# Designing a minibinder against a MoaD/ThiS family protein

A phenylalanine sits on a strand of our target, a MoaD/ThiS family protein from the TACK group of archaea. Arginines flank it, and a proline- and glycine-rich tail runs nearby. We start with a helical minibinder of 94 residues.

Target sequence: MQVKVRAFGELAKVLGREITLDVPTGSTVGDLLAKLGKGEKLVWEAASGDYQEQRLIILLGGLNIQFLNKEKTKLNDGDTVSLLPPAGGG

Starting binder: ESRVERIIIAAIKLAREFKKSGFEPFRSALSKAIKTLQDILQDLREGDDDEEIYKNLAKDYLQLFVDVLRSDPEFVEQIQSYIDRIEDFIEELD

Computed backbone of the complex, before any changes:
Amino acid sequence: MQVKVRAFGELAKVLGREITLDVPTGSTVGDLLAKLGKGEKLVWEAASGDYQEQRLIILLGGLNIQFLNKEKTKLNDGDTVSLLPPAGGG
Amino acid sequence: ESRVERIIIAAIKLAREFKKSGFEPFRSALSKAIKTLQDILQDLREGDDDEEIYKNLAKDYLQLFVDVLRSDPEFVEQIQSYIDRIEDFIEELD
Repeated sequence: MQVKVRAFGELAKVLGREITLDVPTGSTVGDLLAKLGKGEKLVWEAASGDYQEQRLIILLGGLNIQFLNKEKTKLNDGDTVSLLPPAGGG
Repeated sequence: ESRVERIIIAAIKLAREFKKSGFEPFRSALSKAIKTLQDILQDLREGDDDEEIYKNLAKDYLQLFVDVLRSDPEFVEQIQSYIDRIEDFIEELD
């Protein structure tokens, strides 16, 4: 299934503003982040960090995944995931 | 231009004003915030997506930035007017 990823700020310099990824059916946001992190150090550090203290803002279709099932939130074909970098010095 | 677009433009202007005031601990964070808001604004103007998506992106990001500003108690009193204005933008985005 295909998922669109939009990145902003410093993440856009690493990932580009928009990319499309092909992921297995049944994949979660956490699976998507792991796939993104393998190729890019900045995304890897963000994806492997503690979601509670130094994490990305992650929206699925405009809704923050904190209101869903966090990294376990299931993805569907055609979904758009938006990644905002941490605010501050990180 | 839409209401959401106007608020994001105003937030970028505020962030630039804040950066010019010379609070060194926040200079890098403000540069990153300006870039992030500019990217959101660009996608809002060029994208085919629902404006609601960009409203939520901007609101969540501005709230995160307020939280960062408040986490440094040494400077909170000096920057309170900037915090208040950012919170006004968050409220206006609702």

Every structure here is computed, and every gain, loss or tie is an estimate rather than a measurement.

The binder's second helix meets the target's Phe8, Gly9 and Arg17, while its third lies across Leu59 and Leu84 and reaches Ala87 in the tail. Each design is compared with the reference, the best so far, and its mutations carry forward only if it becomes the new reference.

## Asp39Glu and Phe65Leu

With Asp39Glu and Phe65Leu, the design scores below the starting binder. Asp39, in helix 2, normally rests against the target's Phe8, hydrogen-bonds to the Gly9 backbone and forms a salt bridge with Arg17. The binder's Phe65, in helix 3, touches the target's Ala87. A longer acid could upset that geometry, but the mutant has no reliable placement and either change may be responsible.

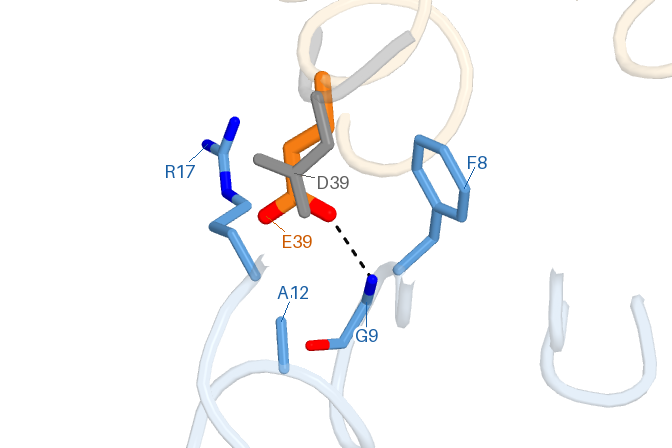
Asp39Glu near the target's Phe8, Gly9 and Arg17, with the old side chain gray, the new one orange and target residues blue. Here and below, any dashes link polar atoms that lie close in one sampled model; the text follows the consensus of the predictions, so the two can differ.

## Lys35Asp and Ile53Val

Lys35Asp with Ile53Val is superior by the score and becomes the reference. In helix 2, a lysine resting on the target's Gly9 gives way to an aspartate paired with its Lys13. In helix 3, the smaller valine keeps the contact with the target's Gly62. The binder's Lys32 also gains a salt bridge to the target's Glu10, and its Thr36 meets Pro85. Removing a positive charge near Lys13 may help, though the two mutations cannot be separated.

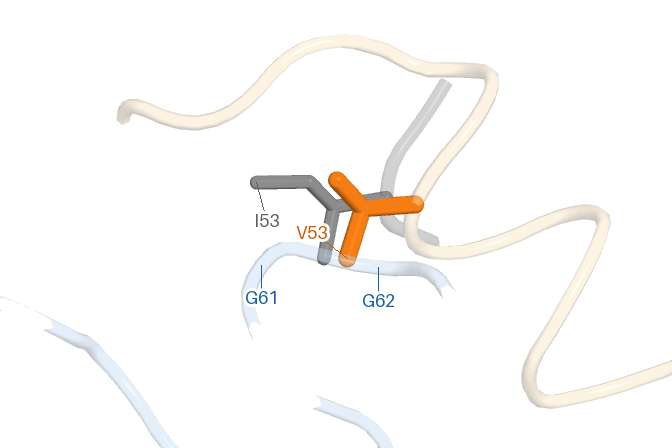
Ile53Val beside the target's Gly61 and Gly62.

## Asp67Ala

Asp67Ala scores below the reference. This helix 3 aspartate has no lasting contact with the target, yet the alanine version cannot be placed with confidence. The contacts do not explain the loss.

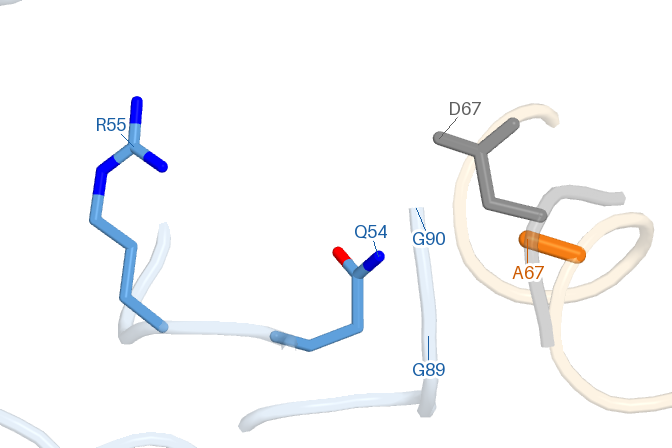
Asp67Ala with the target's Gln54, Arg55, Gly89 and Gly90.

## Val68Ala

Val68Ala scores level with the reference. The helix 3 valine lies against the target's Ala87 and Gly88, and alanine reaches only Ala87. The Gly88 contact appears dispensable here.

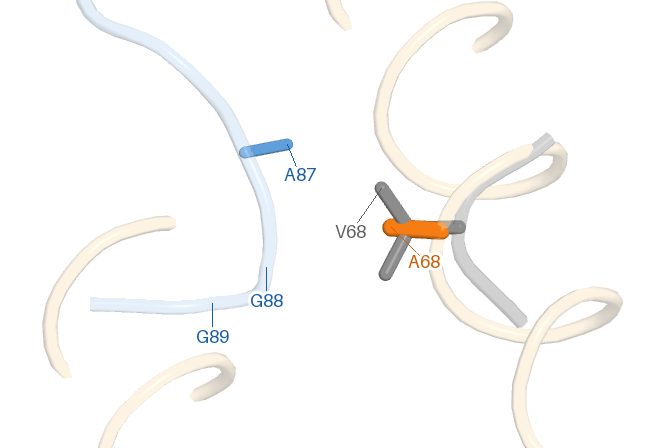
Val68Ala beside the target's Ala87, Gly88 and Gly89.

## Asp49Gln

The score hardly moves with Asp49Gln. This loop residue gives up its salt bridge to the target's Arg6 and settles against Thr80. The binder's Tyr54 loses its hydrogen bond to Arg6, and its Asp48 sits near the like-charged target Glu18. However, the binder's Asp43 now pairs with Arg6, which may compensate.

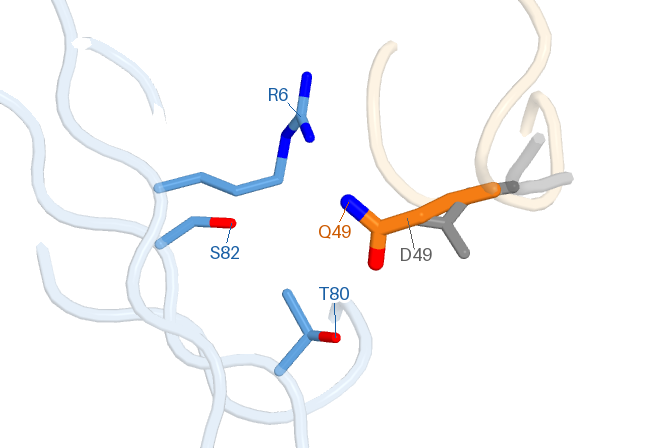
Asp49Gln near the target's Arg6, Thr80 and Ser82.

## Asp60Glu

Asp60Glu scores above the reference and replaces it. Both acids hydrogen-bond from helix 3 to the target's Asn64. The aspartate's contact with the target's Ile57 drops away, as do contacts from binder Ile40 to target Leu84 and binder Asp43 to target Phe8. Glutamate generally suits a helix better, which may matter, since the contacts offer no clear explanation.

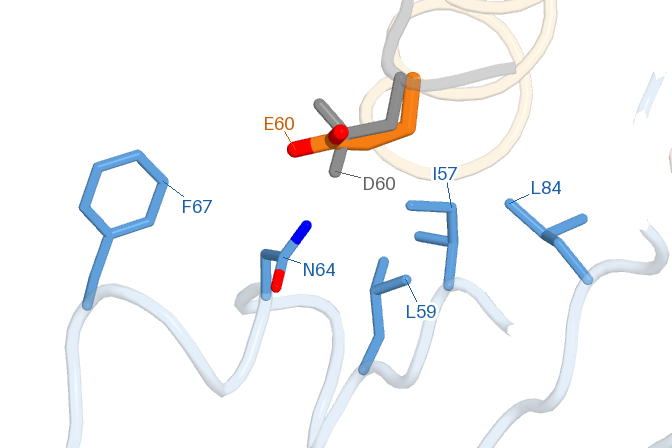
Asp60Glu among the target's Ile57, Leu59 and Asn64.

## Thr36Tyr and Leu57Ala

Together, Thr36Tyr and Leu57Ala score far below the reference. Thr36, in helix 2, sits against the target's Pro85, and the binder's Leu57, in helix 3, covers the target's Phe8, Leu59 and Leu84. The mutant has no dependable binding mode. Crowding by tyrosine and a hollow left by alanine are both plausible causes.

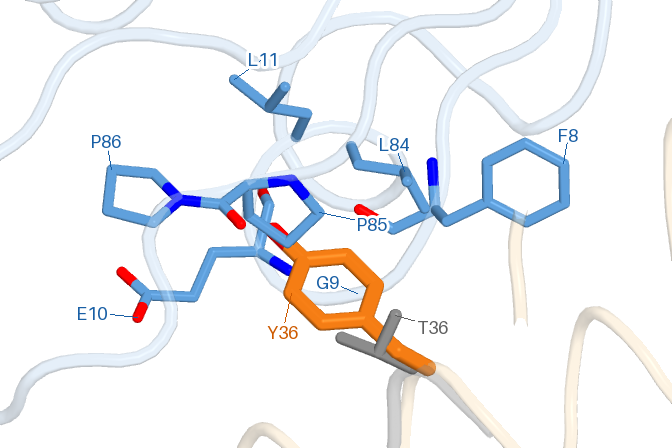
Thr36Tyr, laid onto the earlier design's pose, near the target's Phe8, Gly9 and Pro85.

## Val68Leu

Val68Leu ties with the reference. The longer side chain keeps the target's Ala87 and trades Gly88 for Tyr51. Modest changes in hydrophobic size seem to matter little at this spot on helix 3.

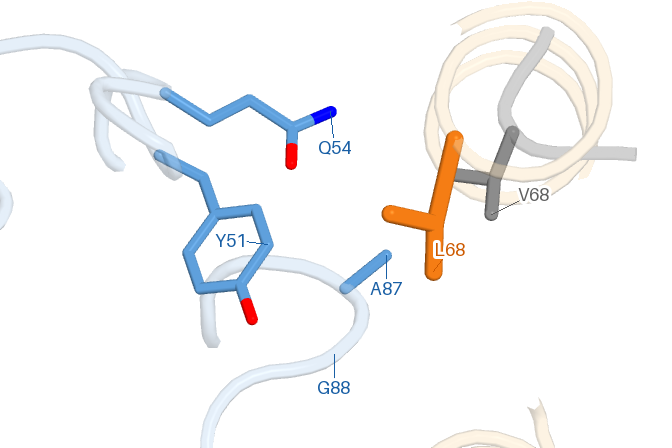
Val68Leu with the target's Tyr51, Ala87 and Gly88.

## Asp35Asn

Asp35Asn leaves the score about where it was. The neutral amide only grazes the target's Lys13, so the salt bridge from helix 2 is gone, while the binder's Asp43 regains the target's Phe8. That bridge is therefore unlikely to be the whole reason for the earlier gain.

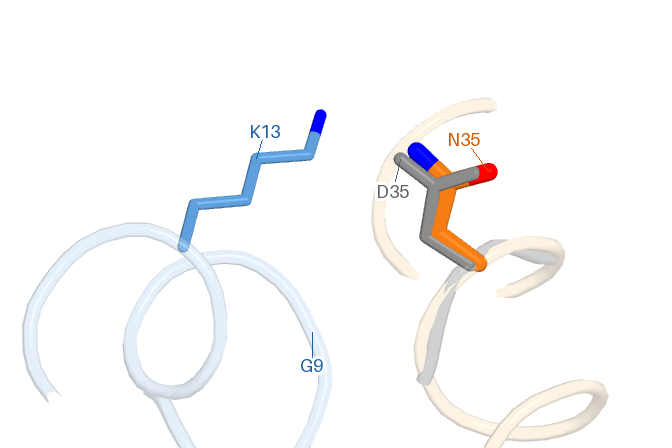
Asp35Asn beside the target's Gly9 and Lys13.

## Ala29Gln and Tyr61Phe

The combination of Ala29Gln and Tyr61Phe is far inferior by the score. Position 29, in helix 2, only skims the target's tail before and after. In helix 3, tyrosine's contacts with the target's Leu84 and Ala87 become glancing with phenylalanine, and the binder's Thr36 loses the target's Pro85. A looser fit along the tail is a possible cause, but neither mutation is tested alone.

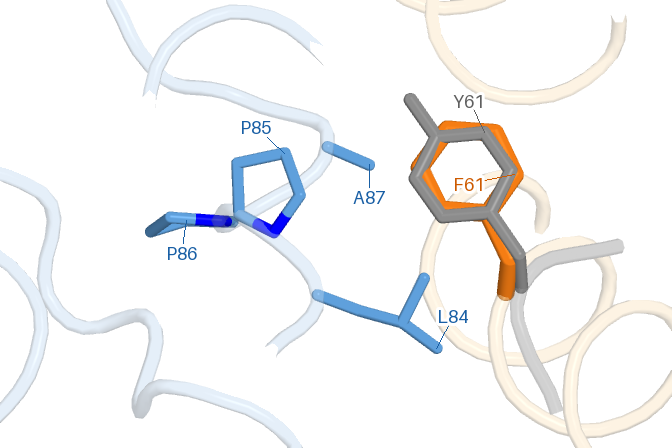
Tyr61Phe near the target's Leu84, Pro85, Pro86 and Ala87.

## Thr36Glu

On its own, Thr36Glu scores far below the reference. Threonine fits against the target's Pro85, whereas glutamate leaves the binder's position uncertain. Together with the tyrosine design, this suggests that this part of helix 2 has little room for a long side chain. A charge beside proline may add to the cost.

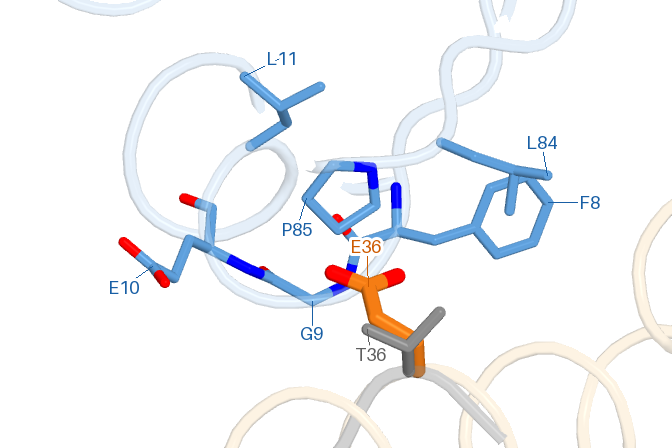
Thr36Glu, laid onto the earlier design's pose, near the target's Phe8, Glu10 and Pro85.

## Asp49Glu

Asp49Glu is on a par with the reference. The longer loop residue keeps the salt bridge to the target's Arg6, lies along that side chain and hydrogen-bonds to Thr80. These extra contacts bring no clear benefit, consistent with the tolerance for glutamine here.

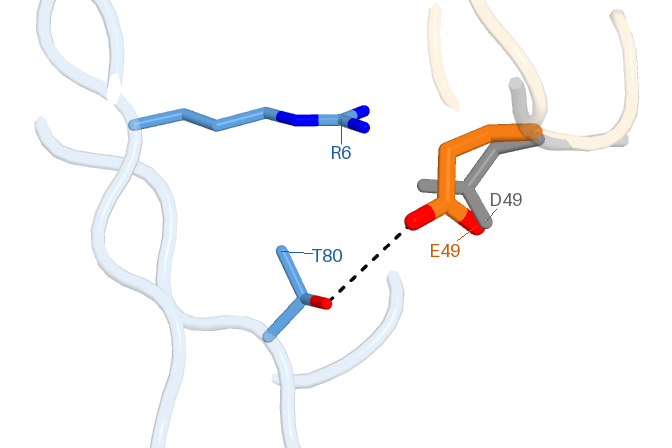
Asp49Glu with the target's Arg6 and Thr80.

## Leu57Val

Leu57Val is inferior by the score. From helix 3, valine still touches the target's Phe8 and Leu84 but no longer reaches Leu59. The binder's Asp43 gains a salt bridge to the target's Arg6 without making up the difference. Leucine's length seems needed to span this hydrophobic patch, which also fits the alanine design.

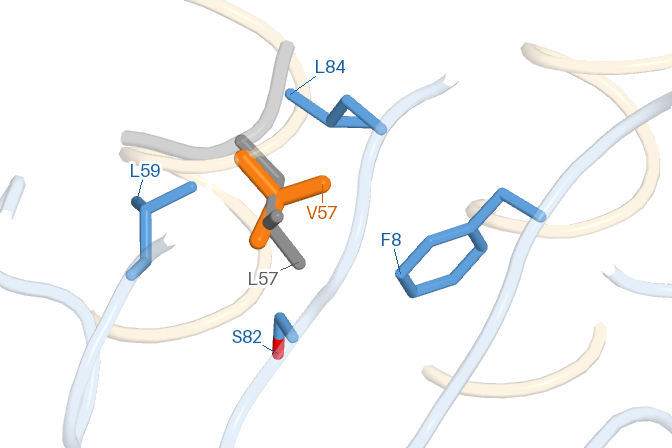
Leu57Val against the target's Phe8, Leu59 and Leu84.

## Asp48Ile

Asp48Ile scores above the reference and takes its place. The loop aspartate only brushes the target's Arg6, while isoleucine lies against it, probably favoring arginine's nonpolar stem. The salt bridge to Arg6 passes from the binder's Asp49 to its Asp43, which also regains the target's Phe8. The binder's Leu57 adds the target's Ser82, although its Tyr61 loses Leu84.

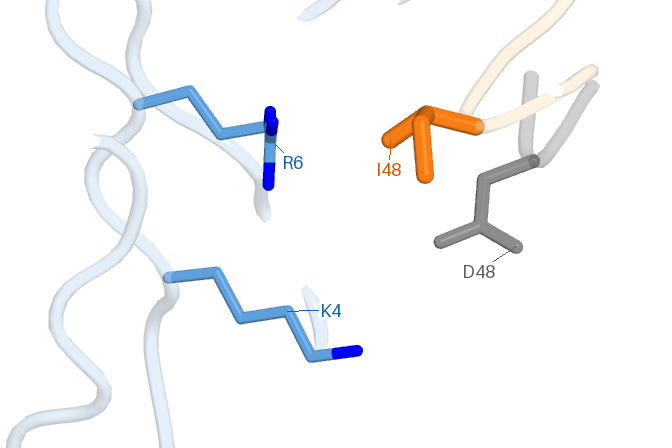
Asp48Ile beside the target's Lys4 and Arg6.

## Ile40Trp and Asp49His

Ile40Trp plus Asp49His scores far below the reference. Ile40, in helix 2, sits against the target's Phe8, while Asp49 in the loop now has only faint contact with the target's Thr80. No trustworthy complex emerges. Tryptophan crowding Phe8 is the likelier suspect, given the tolerance seen at 49, but histidine is not ruled out.

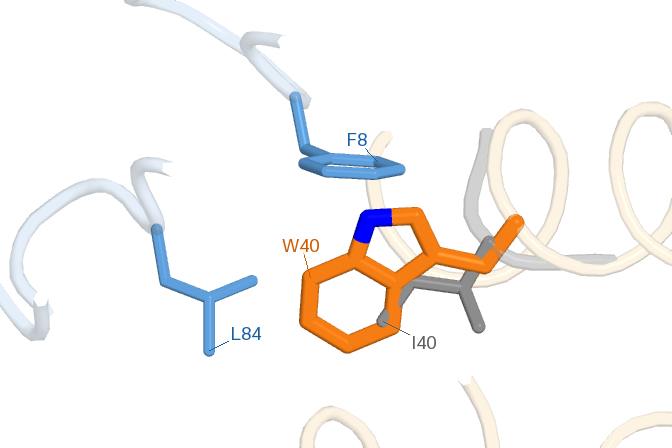
Ile40Trp, laid onto the earlier design's pose, near the target's Phe8 and Leu84.

## Leu64Ser and Val68His

By the score, Leu64Ser with Val68His is superior, and it becomes the reference. In helix 3, leucine's contacts with the target's Arg55, Ile57 and Ala87 give way to a serine hydrogen bond to the Ala87 backbone. Histidine keeps valine's contacts with Ala87 and Gly88. The binder's Lys32 loses its salt bridge to the target's Glu10, and its Thr36 loses Pro85. The tail's exposed backbone may welcome a polar partner, though the credit belongs to the pair.

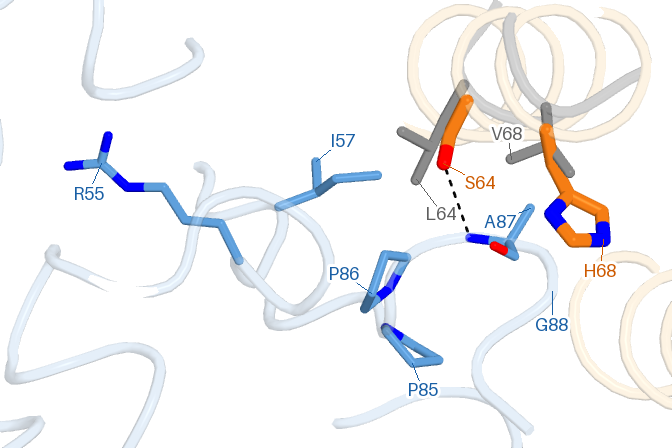
Leu64Ser and Val68His with the target's Ile57, Pro86, Ala87 and Gly88.

## Asp39Gln and Asp43Leu

A design carrying Asp39Gln and Asp43Leu is far inferior by the score. Both helix 2 aspartates had touched the target's Phe8 and paired with Arg17, and Asp43 also with Arg6. Without them the binder docks differently. Its Gln39 meets the target's Ile57 and Pro86 and hydrogen-bonds to the Pro85 and Ala87 backbone, while its Leu43 meets Leu84 and Pro85. The acids probably help set the binder's orientation.

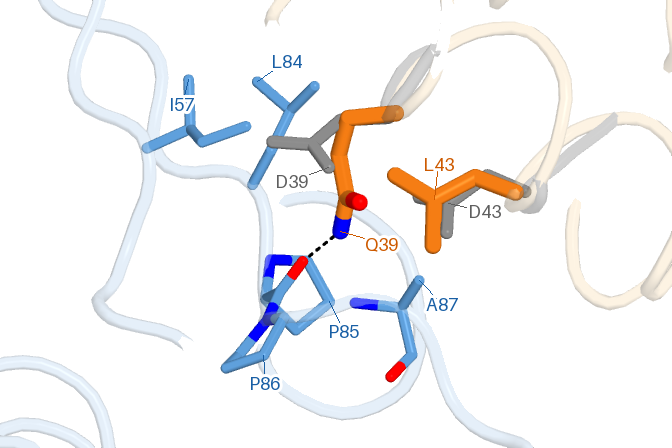
Asp39Gln and Asp43Leu, with the old binder laid onto the new pose, near the target's Ile57, Leu84, Pro85 and Ala87.

## Val53Phe and His68Met

Val53Phe and His68Met put the score far below the reference. In helix 3, phenylalanine adds the target's Gly61 to the existing Gly62 contact, and methionine keeps Ala87 and Gly88. The binder's Asp43 and Ile48 both lose the target's Arg6, although its Asp49 and Lys32 recover their salt bridges. The bulky ring may push the binder out of position, but methionine could contribute too.

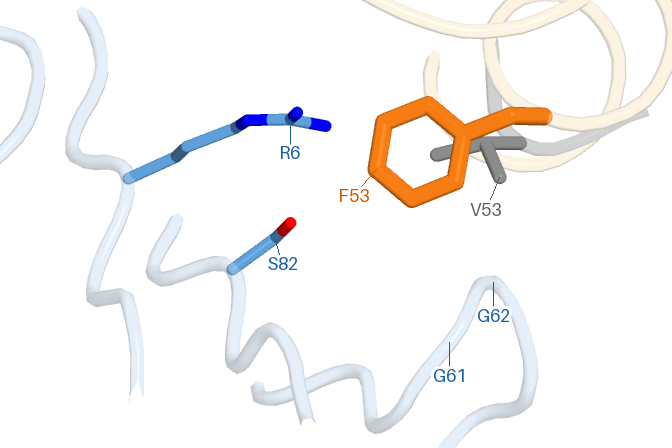
Val53Phe with the target's Arg6, Gly61 and Gly62.

## Asn56Lys and Tyr61Asp

Asn56Lys with Tyr61Asp scores below the reference. Both sit in helix 3. Lysine touches the target's Gly62 without asparagine's hydrogen bond to its backbone, and aspartate gives up tyrosine's Ala87 contact, merely brushing Leu84. The binder's Val53 also loses Gly62. Either the lost hydrogen bond or the lost ring could account for the drop.

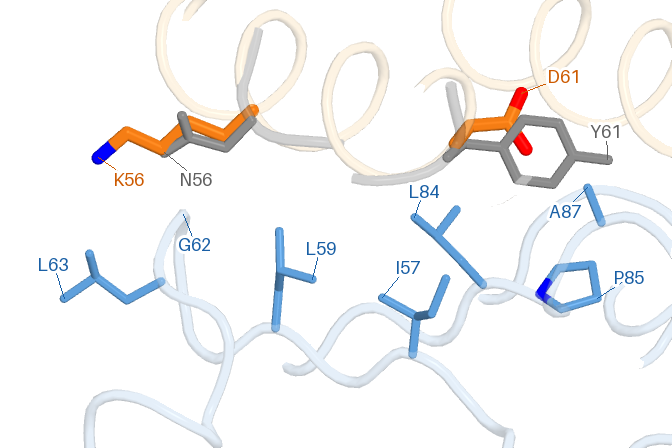
Asn56Lys and Tyr61Asp near the target's Gly62, Leu84 and Ala87.

## What this target wants from a binder

The best design carries Lys35Asp, Asp48Ile, Ile53Val, Asp60Glu, Leu64Ser and Val68His. It scores far above the start, with a confidently predicted interface.

Final binder: ESRVERIIIAAIKLAREFKKSGFEPFRSALSKAIDTLQDILQDLREGIDDEEVYKNLAKEYLQSFVDHLRSDPEFVEQIQSYIDRIEDFIEELD

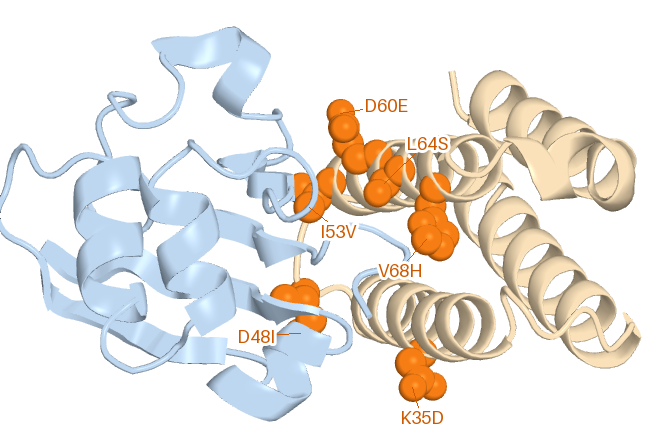
The final complex, with the target pale blue, the binder pale orange and side chains that differ from the start as orange spheres.

The predictions favor a hydrophobic center with acids beside it. The binder's Leu57 spans the target's Phe8, Leu59 and Leu84, and its Ile40 adds to the cover on Phe8. Its Asp39 and Asp43 engage the target's Arg17 and Arg6, with Ile48 lying along Arg6.

In helix 3, they favor glutamate at 60 facing the target's Asn64. Evidence from paired mutations also supports a compact residue at 53 and asparagine at 56 beside the target's Gly62, and Tyr61, Ser64 and His68 along its tail. Binder position 49 accepts aspartate, glutamate or glutamine, and position 35 accepts aspartate or asparagine.

The predictions argue against shortening the binder's Leu57, putting a long side chain at 36, replacing both Asp39 and Asp43 with neutral residues, or changing Asp67 to alanine. Large aromatic rings at 40 and 53 also look risky, though each is seen only alongside another mutation.